# Editing a nanobody against a DUF6883 domain-containing protein

Our target is a DUF6883 domain-containing protein from Cyanobacteriota.

Target sequence: MKIPEDAIIPDPKLTQYLLILKQRNDKSKYLAQGGFYLENWQDLKTAIQNFIKENEAKEDITDEYGTYYKVIGELEGVNYCKLLVVTIWLKRAIDSQFYFVTLKPYRE

Starting nanobody, numbered sequentially along the chain: EVQLQASGGGLVQAGGSLRLSCAASRSITYDTDDGWYRQAPGKQRELVASINDDGITEYPDSVKGRFAISRDNAENTVYLQMNSLKPEDTAVYYCNTFTYLFGEFWGQGTQVTVSS

Modelled complex:
Amino acid sequence: MKIPEDAIIPDPKLTQYLLILKQRNDKSKYLAQGGFYLENWQDLKTAIQNFIKENEAKEDITDEYGTYYKVIGELEGVNYCKLLVVTIWLKRAIDSQFYFVTLKPYRE
Amino acid sequence: EVQLQASGGGLVQAGGSLRLSCAASRSITYDTDDGWYRQAPGKQRELVASINDDGITEYPDSVKGRFAISRDNAENTVYLQMNSLKPEDTAVYYCNTFTYLFGEFWGQGTQVTVSS
């Protein structure tokens, strides 16, 4: 199955988390390898939207908030570099809407 | 709301060992990482161990090889094993959990005192 195209990627996940340099669990340096920065955050949103169209989702775990799905594949950077990533999505129990949770580098 | 309870501190002689525990009040799915910090009087709080959701651990050089962080997801508890303790390890130790859904949570401090 695939994450629906109407899945929500909240803008603050990009502008206040993924593209912000952090001491722990920093995503911004990895995303910079694909040419993603705070200044072009909308390109990252578009790249994630294309990524879920091209890659299958696998159901992972269910908790009181809903069912989580993982999408593993290559995220295409604005510089055409391919970043191997896991994106995590929540199908919310309250309304069945899919929400973006996080992105991280994929490692075997 | 998530509450973190840190415990296991105390007085120990140099060269000794302690194990700190940080218990969460509920299960948290897809934690981003857990960490331990310490703060000695007159110094800034510093990270001494972290473990991410893939189980990858990181330590500063000052404690590497002596401290080990671990996580038991079934018990919602994070541990810090501290070996070969030195007087400069004397500090209040704090646990910290970052979650993707609920943000960041801190435990209360637990005092570790290492005598010579």

Every structure and every change in binding we discuss is a computed prediction, not a measurement.

## Trial 1: T29G

We begin in the binder's CDR1, where T29 hydrogen-bonds to the target's D63 and rests against its Y68. Trimming it to glycine is superior by the score, and T29G enters the baseline.

Glycine only grazes the target, but the binder's S27, Y30 and D53 gain hydrogen bonds, while D53 loses a salt bridge and L101 a packing contact. A more flexible backbone may let the loop settle differently.

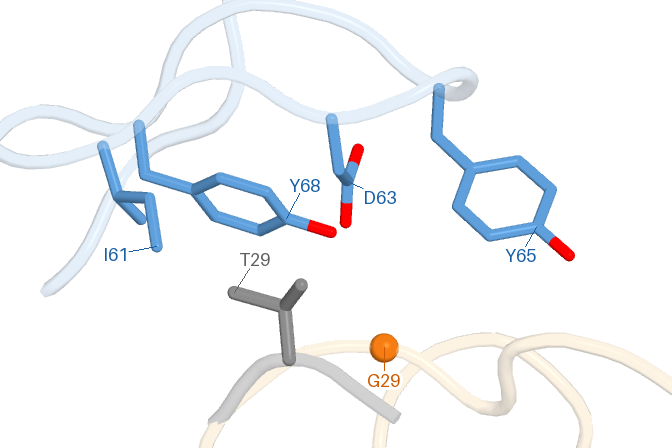
T29G near the target's D63, Y65 and Y68, with the old side chain in gray, the new in orange and target residues in blue. The close-ups each come from a single predicted structure, whose polar contacts are dashed; the text follows the consensus of the predictions, so the two can differ.

## Trial 2: Y100V

Now to CDR3. Y100 lies against the target's Y17, V101 and T102, and hydrogen-bonds to N25 and, through the backbone, K13. Valine here is far inferior by the score.

It touches the same packing partners but loses both hydrogen bonds. A short, branched side chain probably cannot supply tyrosine's reach and polar tip.

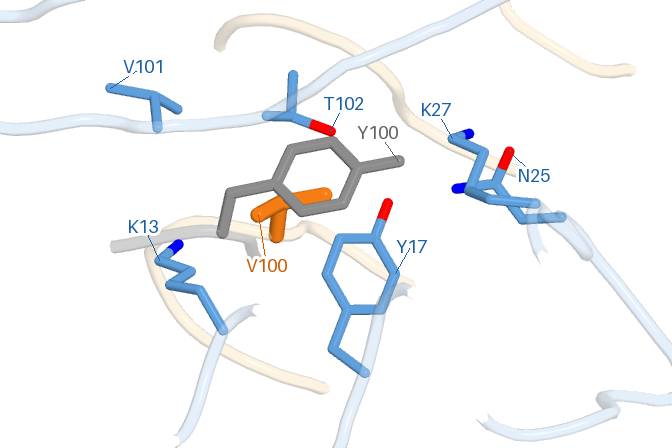
Y100V among the target's K13, Y17, N25, V101 and T102.

## Trial 3: N96P

Also in CDR3, N96 hydrogen-bonds to the target's R24. We substitute proline, and by the score the design is far inferior.

No reliable pose emerges, so we have no new contacts to read. Proline removes the side-chain amide and constrains the backbone, and either could be responsible.

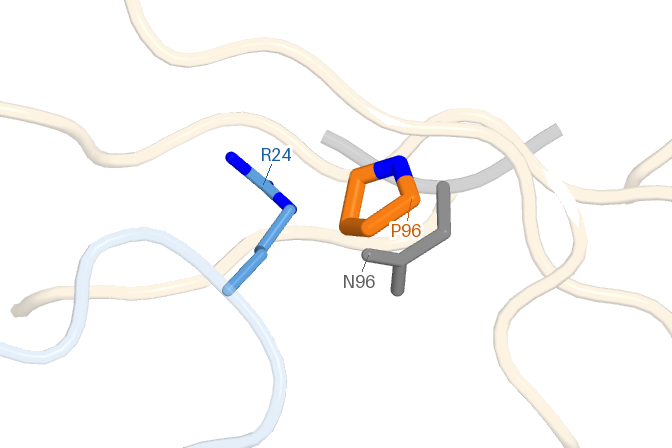
N96P shown with the target's R24.

## Trial 4: N52E

In CDR2, N52 sits against the target's N25. The score finds glutamate inferior.

E52 holds no consistent contact, and the neighboring D53 loses its hydrogen bond to N25. The longer side chain may fit this spot poorly.

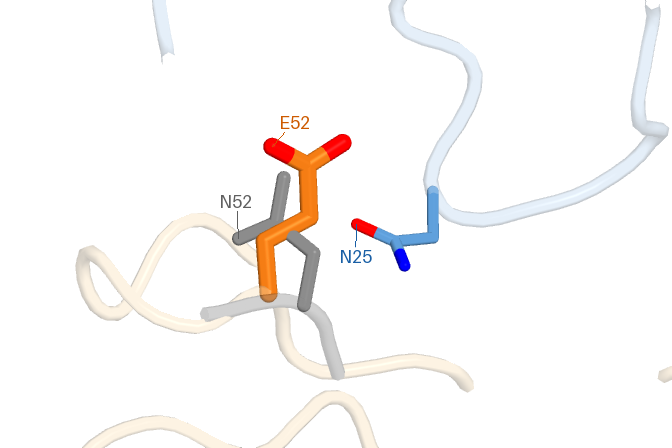
N52E beside the target's N25.

## Trial 5: D31F

Back in CDR1, D31 forms a salt bridge with the target's K104. Exchanging it for phenylalanine is superior by the score, so the baseline now carries T29G and D31F.

The ring settles against the target's Y68 and I88, while the binder's D53 takes up a bridge to K104. The binder's Y30 trades its hydrogen bonds to D60 and K70 for a backbone bond to D63. We seem to have covered a hydrophobic patch while keeping the lysine paired.

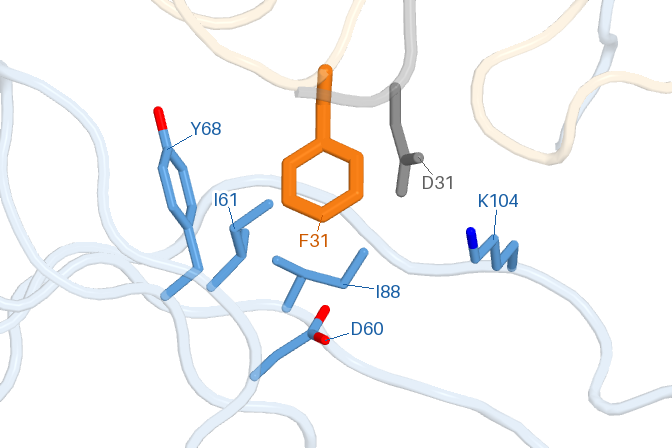
D31F with the target's I61, Y68, I88 and K104.

## Trial 6: S27A and D54P

Here we have two edits. S27, in CDR1, touches the target's E64 and makes a backbone hydrogen bond to Y65; D54, in CDR2, pairs with the target's K104. Together, alanine and proline are far inferior by the score.

A27 keeps the backbone bond but leaves E64, and P54 has no lasting contact. The missing salt bridge is a plausible cost, though we cannot separate the edits.

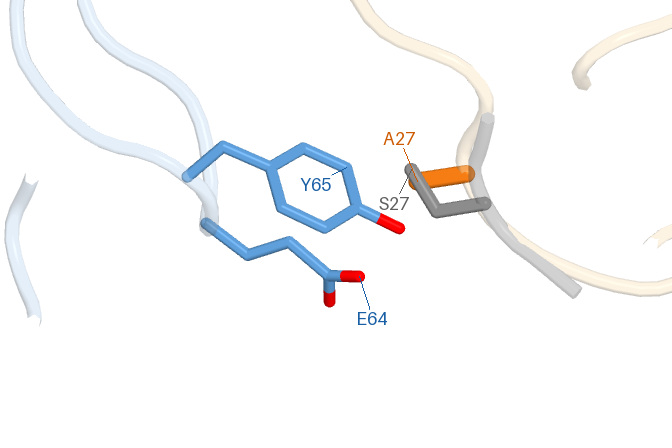
S27A next to the target's E64 and Y65.

## Trial 7: L101M

The binder's L101, in CDR3, leans on the target's Y65. With methionine, the design comes out inferior by the score.

M101 retains Y65 and also reaches the target's L90, so the contacts do not explain the decline. Touching more residues is no guarantee of a better prediction.

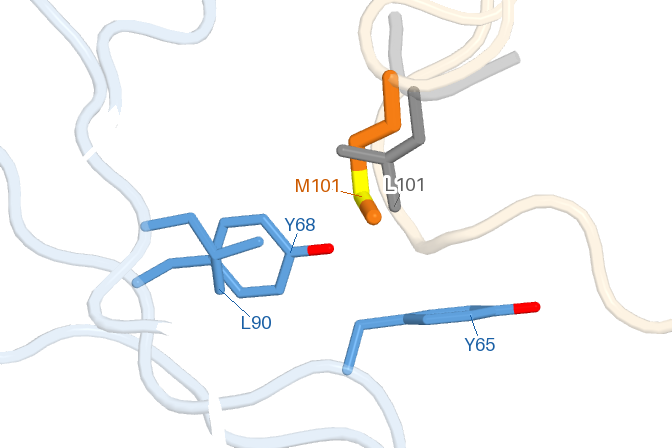
L101M near the target's Y65, Y68 and L90.

## Trial 8: D33Y

D33, in CDR1, holds the target's R24 through a salt bridge and a backbone hydrogen bond, and touches N25. By the score, tyrosine is far inferior.

Y33 lies against N25 and hydrogen-bonds to it, but both links to R24 disappear, as does the backbone bond from the binder's Y30 to D63. A bulky, neutral ring appears ill suited beside this arginine.

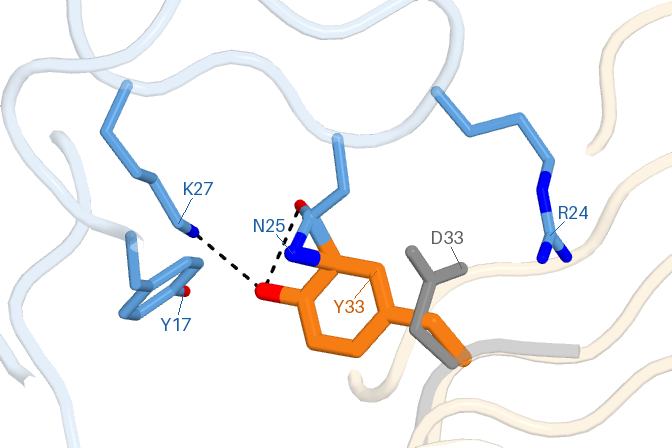
D33Y with the target's Y17, R24, N25 and K27.

## Trial 9: G29R

We return to the binder's G29, which only brushes the target's D63, Y65 and Y68. Arginine proves far inferior by the score.

It forms a salt bridge with the target's D60 and touches I61, but also approaches the positive K70. Meanwhile, the binder's S27 and Y30 lose their backbone bonds and F31 comes off Y68. Repulsion and a disturbed loop likely outweigh the new bridge.

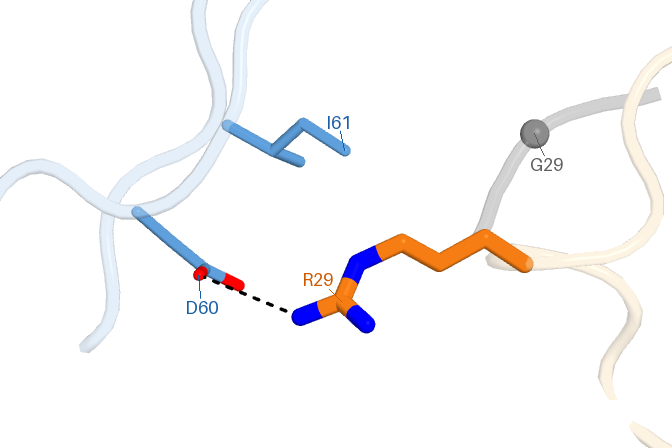
G29R near the target's D60 and I61, with the old binder overlaid on the new pose.

## Trial 10: S50T and F98W

Next we enlarge two side chains: S50, in CDR2, which touches the target's R24, and F98, in CDR3, which rests on the target's Y17. The score rates the pair far inferior.

T50 still meets R24, whereas W98 leaves Y17 and only skims K22 and R24. Lost aromatic packing may matter, but neither edit is tested alone.

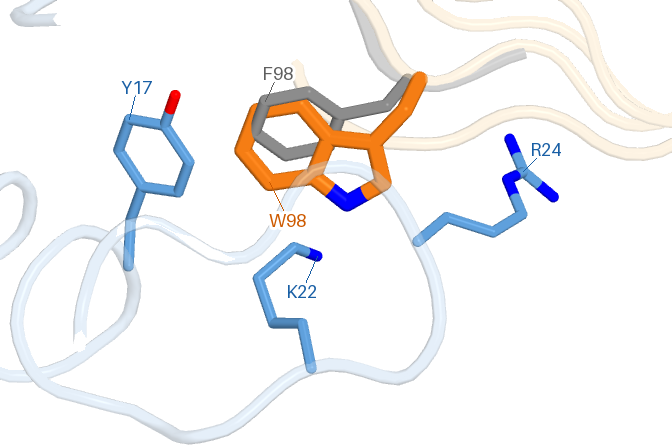
F98W with the target's Y17, K22 and R24.

## Trial 11: D33E

What if we lengthen the binder's D33, partner to the target's R24 and N25, by one carbon? Glutamate is far inferior by the score.

E33 stays against N25 but abandons R24 for salt bridges with the target's K22 and K27. The binder's Y100 also loses its hydrogen bond to N25. With tyrosine faring similarly, this position seems to need aspartate's compact shape, and charge alone is not enough.

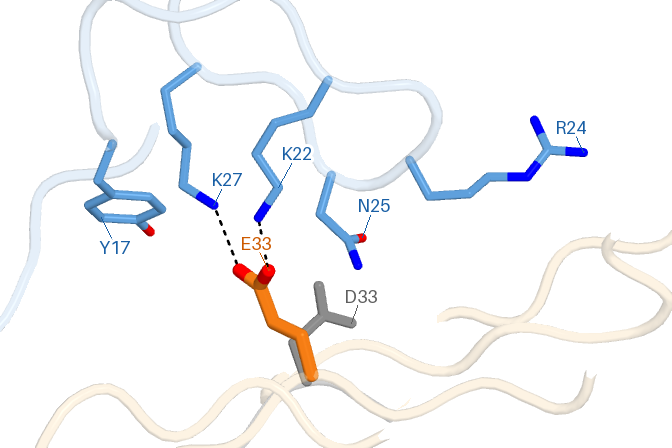
D33E among the target's K22, R24, N25 and K27.

## Trial 12: N52D

In the present baseline, the binder's N52 has only a glancing contact with the target's N25. Aspartate is about level by the score, and we keep asparagine.

D52 makes the same faint contact. Set beside the earlier glutamate, this suggests that length matters more here than charge.

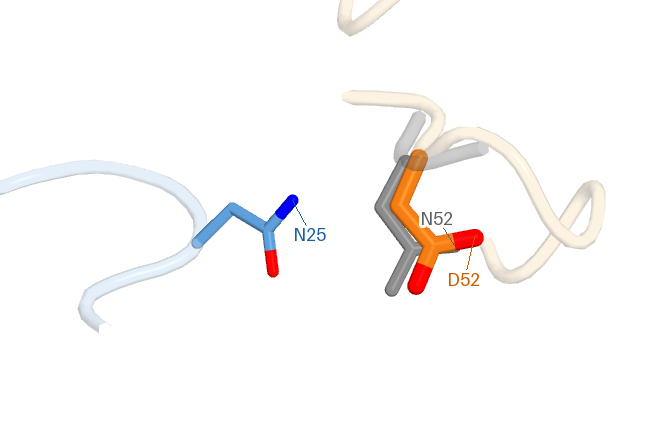
N52D beside the target's N25.

## Trial 13: S27E and L101F

We edit the binder's S27, which contacts the target's E64 and Y65, along with its L101, which also touches Y65. By the score, this combination is far inferior.

E27 keeps those contacts but brings negative charge close to the target's D63 and E64. F101 leaves Y65 for the target's Y68, L90 and V101, and the binder's Y30 loses its backbone bond. Repulsion, bulk or both could be at work.

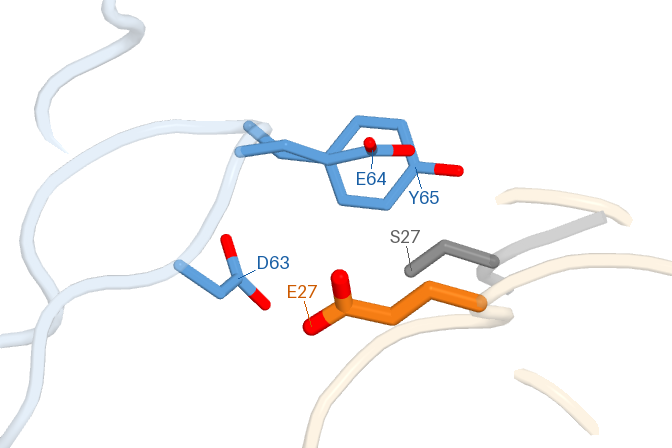
S27E near the target's D63, E64 and Y65.

## Trial 14: D33E and D54S

These edits alter two binder aspartates: D33, bridged to the target's R24, and D54, bridged to its K104. The result is far inferior by the score.

E33 keeps the backbone bond to R24, but its salt bridge moves to the target's K27, and S54 hardly reaches K104. The binder's framework residue Y37 also loses its hydrogen bond to R24. Since D33E alone is already very costly, we learn little about D54S.

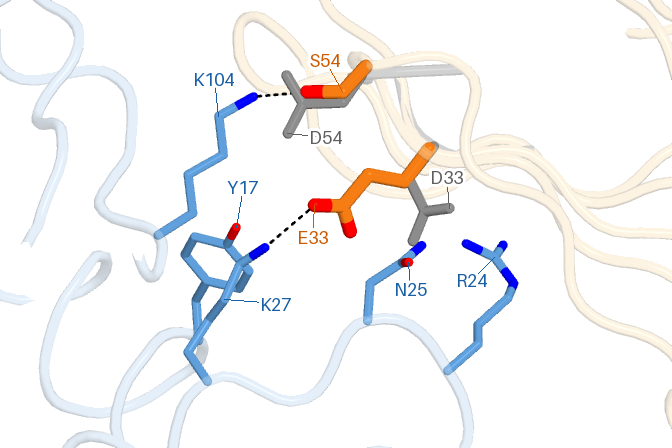
D33E and D54S with the target's R24, N25, K27 and K104.

## Trial 15: S27K and L101W

Now lysine and tryptophan replace the binder's S27 and L101, both in contact with the target's Y65. The score places this design as far inferior to the baseline.

K27 loses the backbone bond and finds no salt bridge with the nearby acids, while W101 rests on the target's L90 instead of Y65. The binder's Y30 loses its bond to D63. The hold on this target loop seems to loosen, though we cannot apportion the blame.

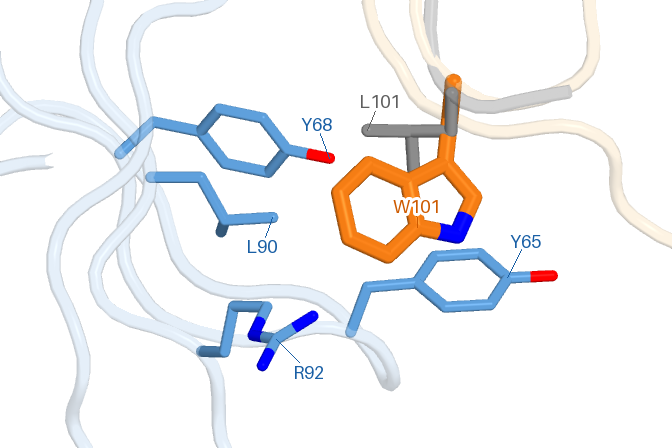
L101W with the target's Y65, Y68, L90 and R92.

## Trial 16: Y100D

We revisit the binder's Y100, which touches the target's K13, Y17, N25, V101 and T102. Aspartate is inferior by the score.

D100 keeps the backbone bond to K13 and the contact with V101, and adds a salt bridge to K13, but gives up Y17, N25 and T102. Holding K13 may explain why the decline is milder than with valine, although neither replaces the tyrosine.

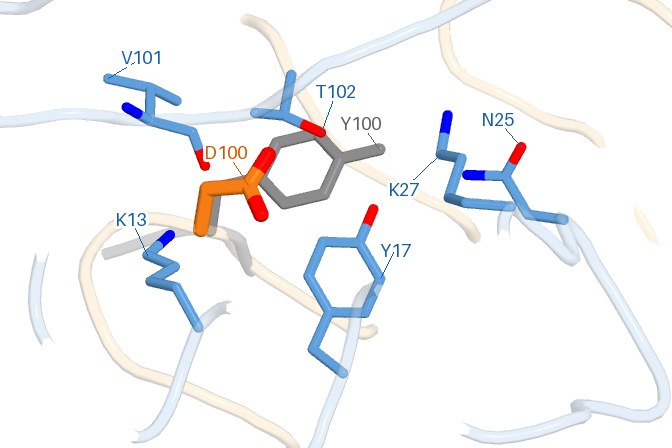
Y100D among the target's K13, Y17, N25, V101 and T102.

## Trial 17: N96T

The binder's N96 lies against the target's R24 and hydrogen-bonds to it. With threonine there, the design is inferior by the score.

T96 scarcely touches R24, and a new salt bridge from the binder's E104 to that arginine does not compensate. Asparagine's amide probably has a reach that threonine's hydroxyl lacks.

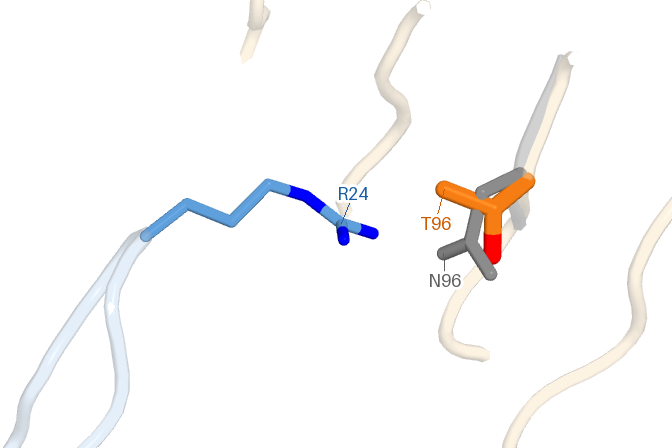
N96T beside the target's R24.

## Trial 18: S50D and D53F

Both edits fall in CDR2, where S50 touches the target's R24 and D53 forms a salt bridge with its K104. The pair is superior by the score, and both join the baseline.

D50 forms a salt bridge to R24, while the binder's D33 loses its own. F53 lies against the target's I88, T102 and K104, and the binder's D54 still pairs with that lysine. An acid beside arginine and a ring on exposed nonpolar surface both make chemical sense, but we cannot credit either alone.

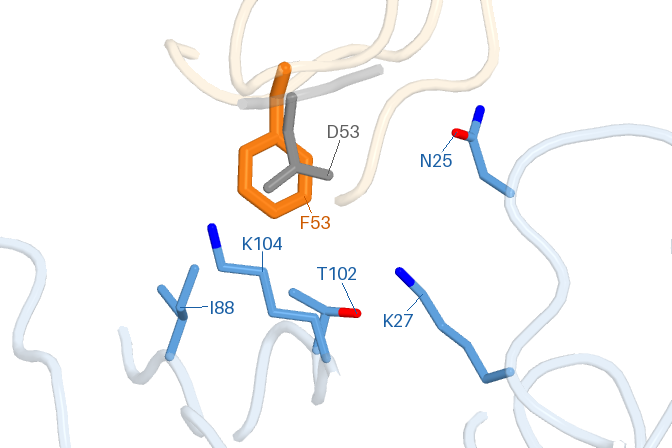
D53F with the target's I88, T102 and K104.

## What this target wants from a binder

Our best design carries T29G, D31F, S50D and D53F. It is far superior to the start by the score, and its interface is predicted with confidence.

Final sequence: EVQLQASGGGLVQAGGSLRLSCAASRSIGYFTDDGWYRQAPGKQRELVADINFDGITEYPDSVKGRFAISRDNAENTVYLQMNSLKPEDTAVYYCNTFTYLFGEFWGQGTQVTVSS

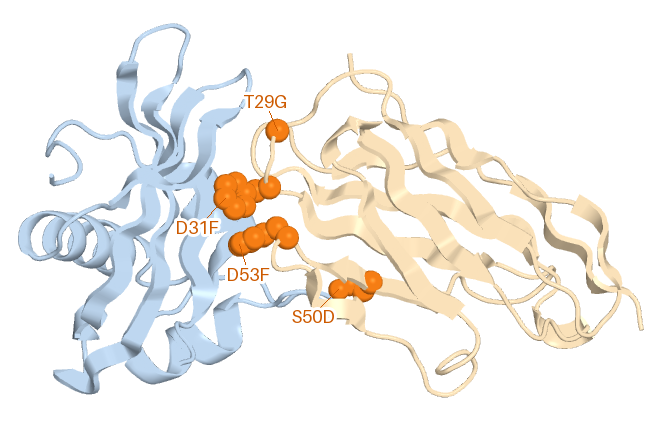
The final complex, with the target in pale blue, the binder in pale orange and the side chains that differ from the start as orange spheres.

The predictions favor surrounding the target's R24 with well-placed polar groups: a salt bridge from the binder's D50, hydrogen bonds from Y37 and N96, and a backbone bond from D33, with packing from L47. The binder's D54 supplies an acid for the target's K104.

They also favor aromatic rings on the nonpolar surfaces. The binder's Y30 and F31 cover the target's I61, with F31 extending to Y68 and I88, and F53 meets I88 from CDR2. The binder's F98 and Y100 share the target's Y17, and Y100 also reaches K13. The target's Y65 takes the binder's L101 and F102, with leucine preferred to methionine at 101.

Finally, the predictions favor keeping binder positions small where the fit appears delicate: glycine at 29, aspartate at 33, and asparagine or aspartate at 52. They argue against replacing Y100 or N96 with the residues we tried and, less certainly because the edits come in pairs, against long charged side chains at 27 or larger rings at 98 and 101. A new salt bridge is not enough when the contacts around it are lost.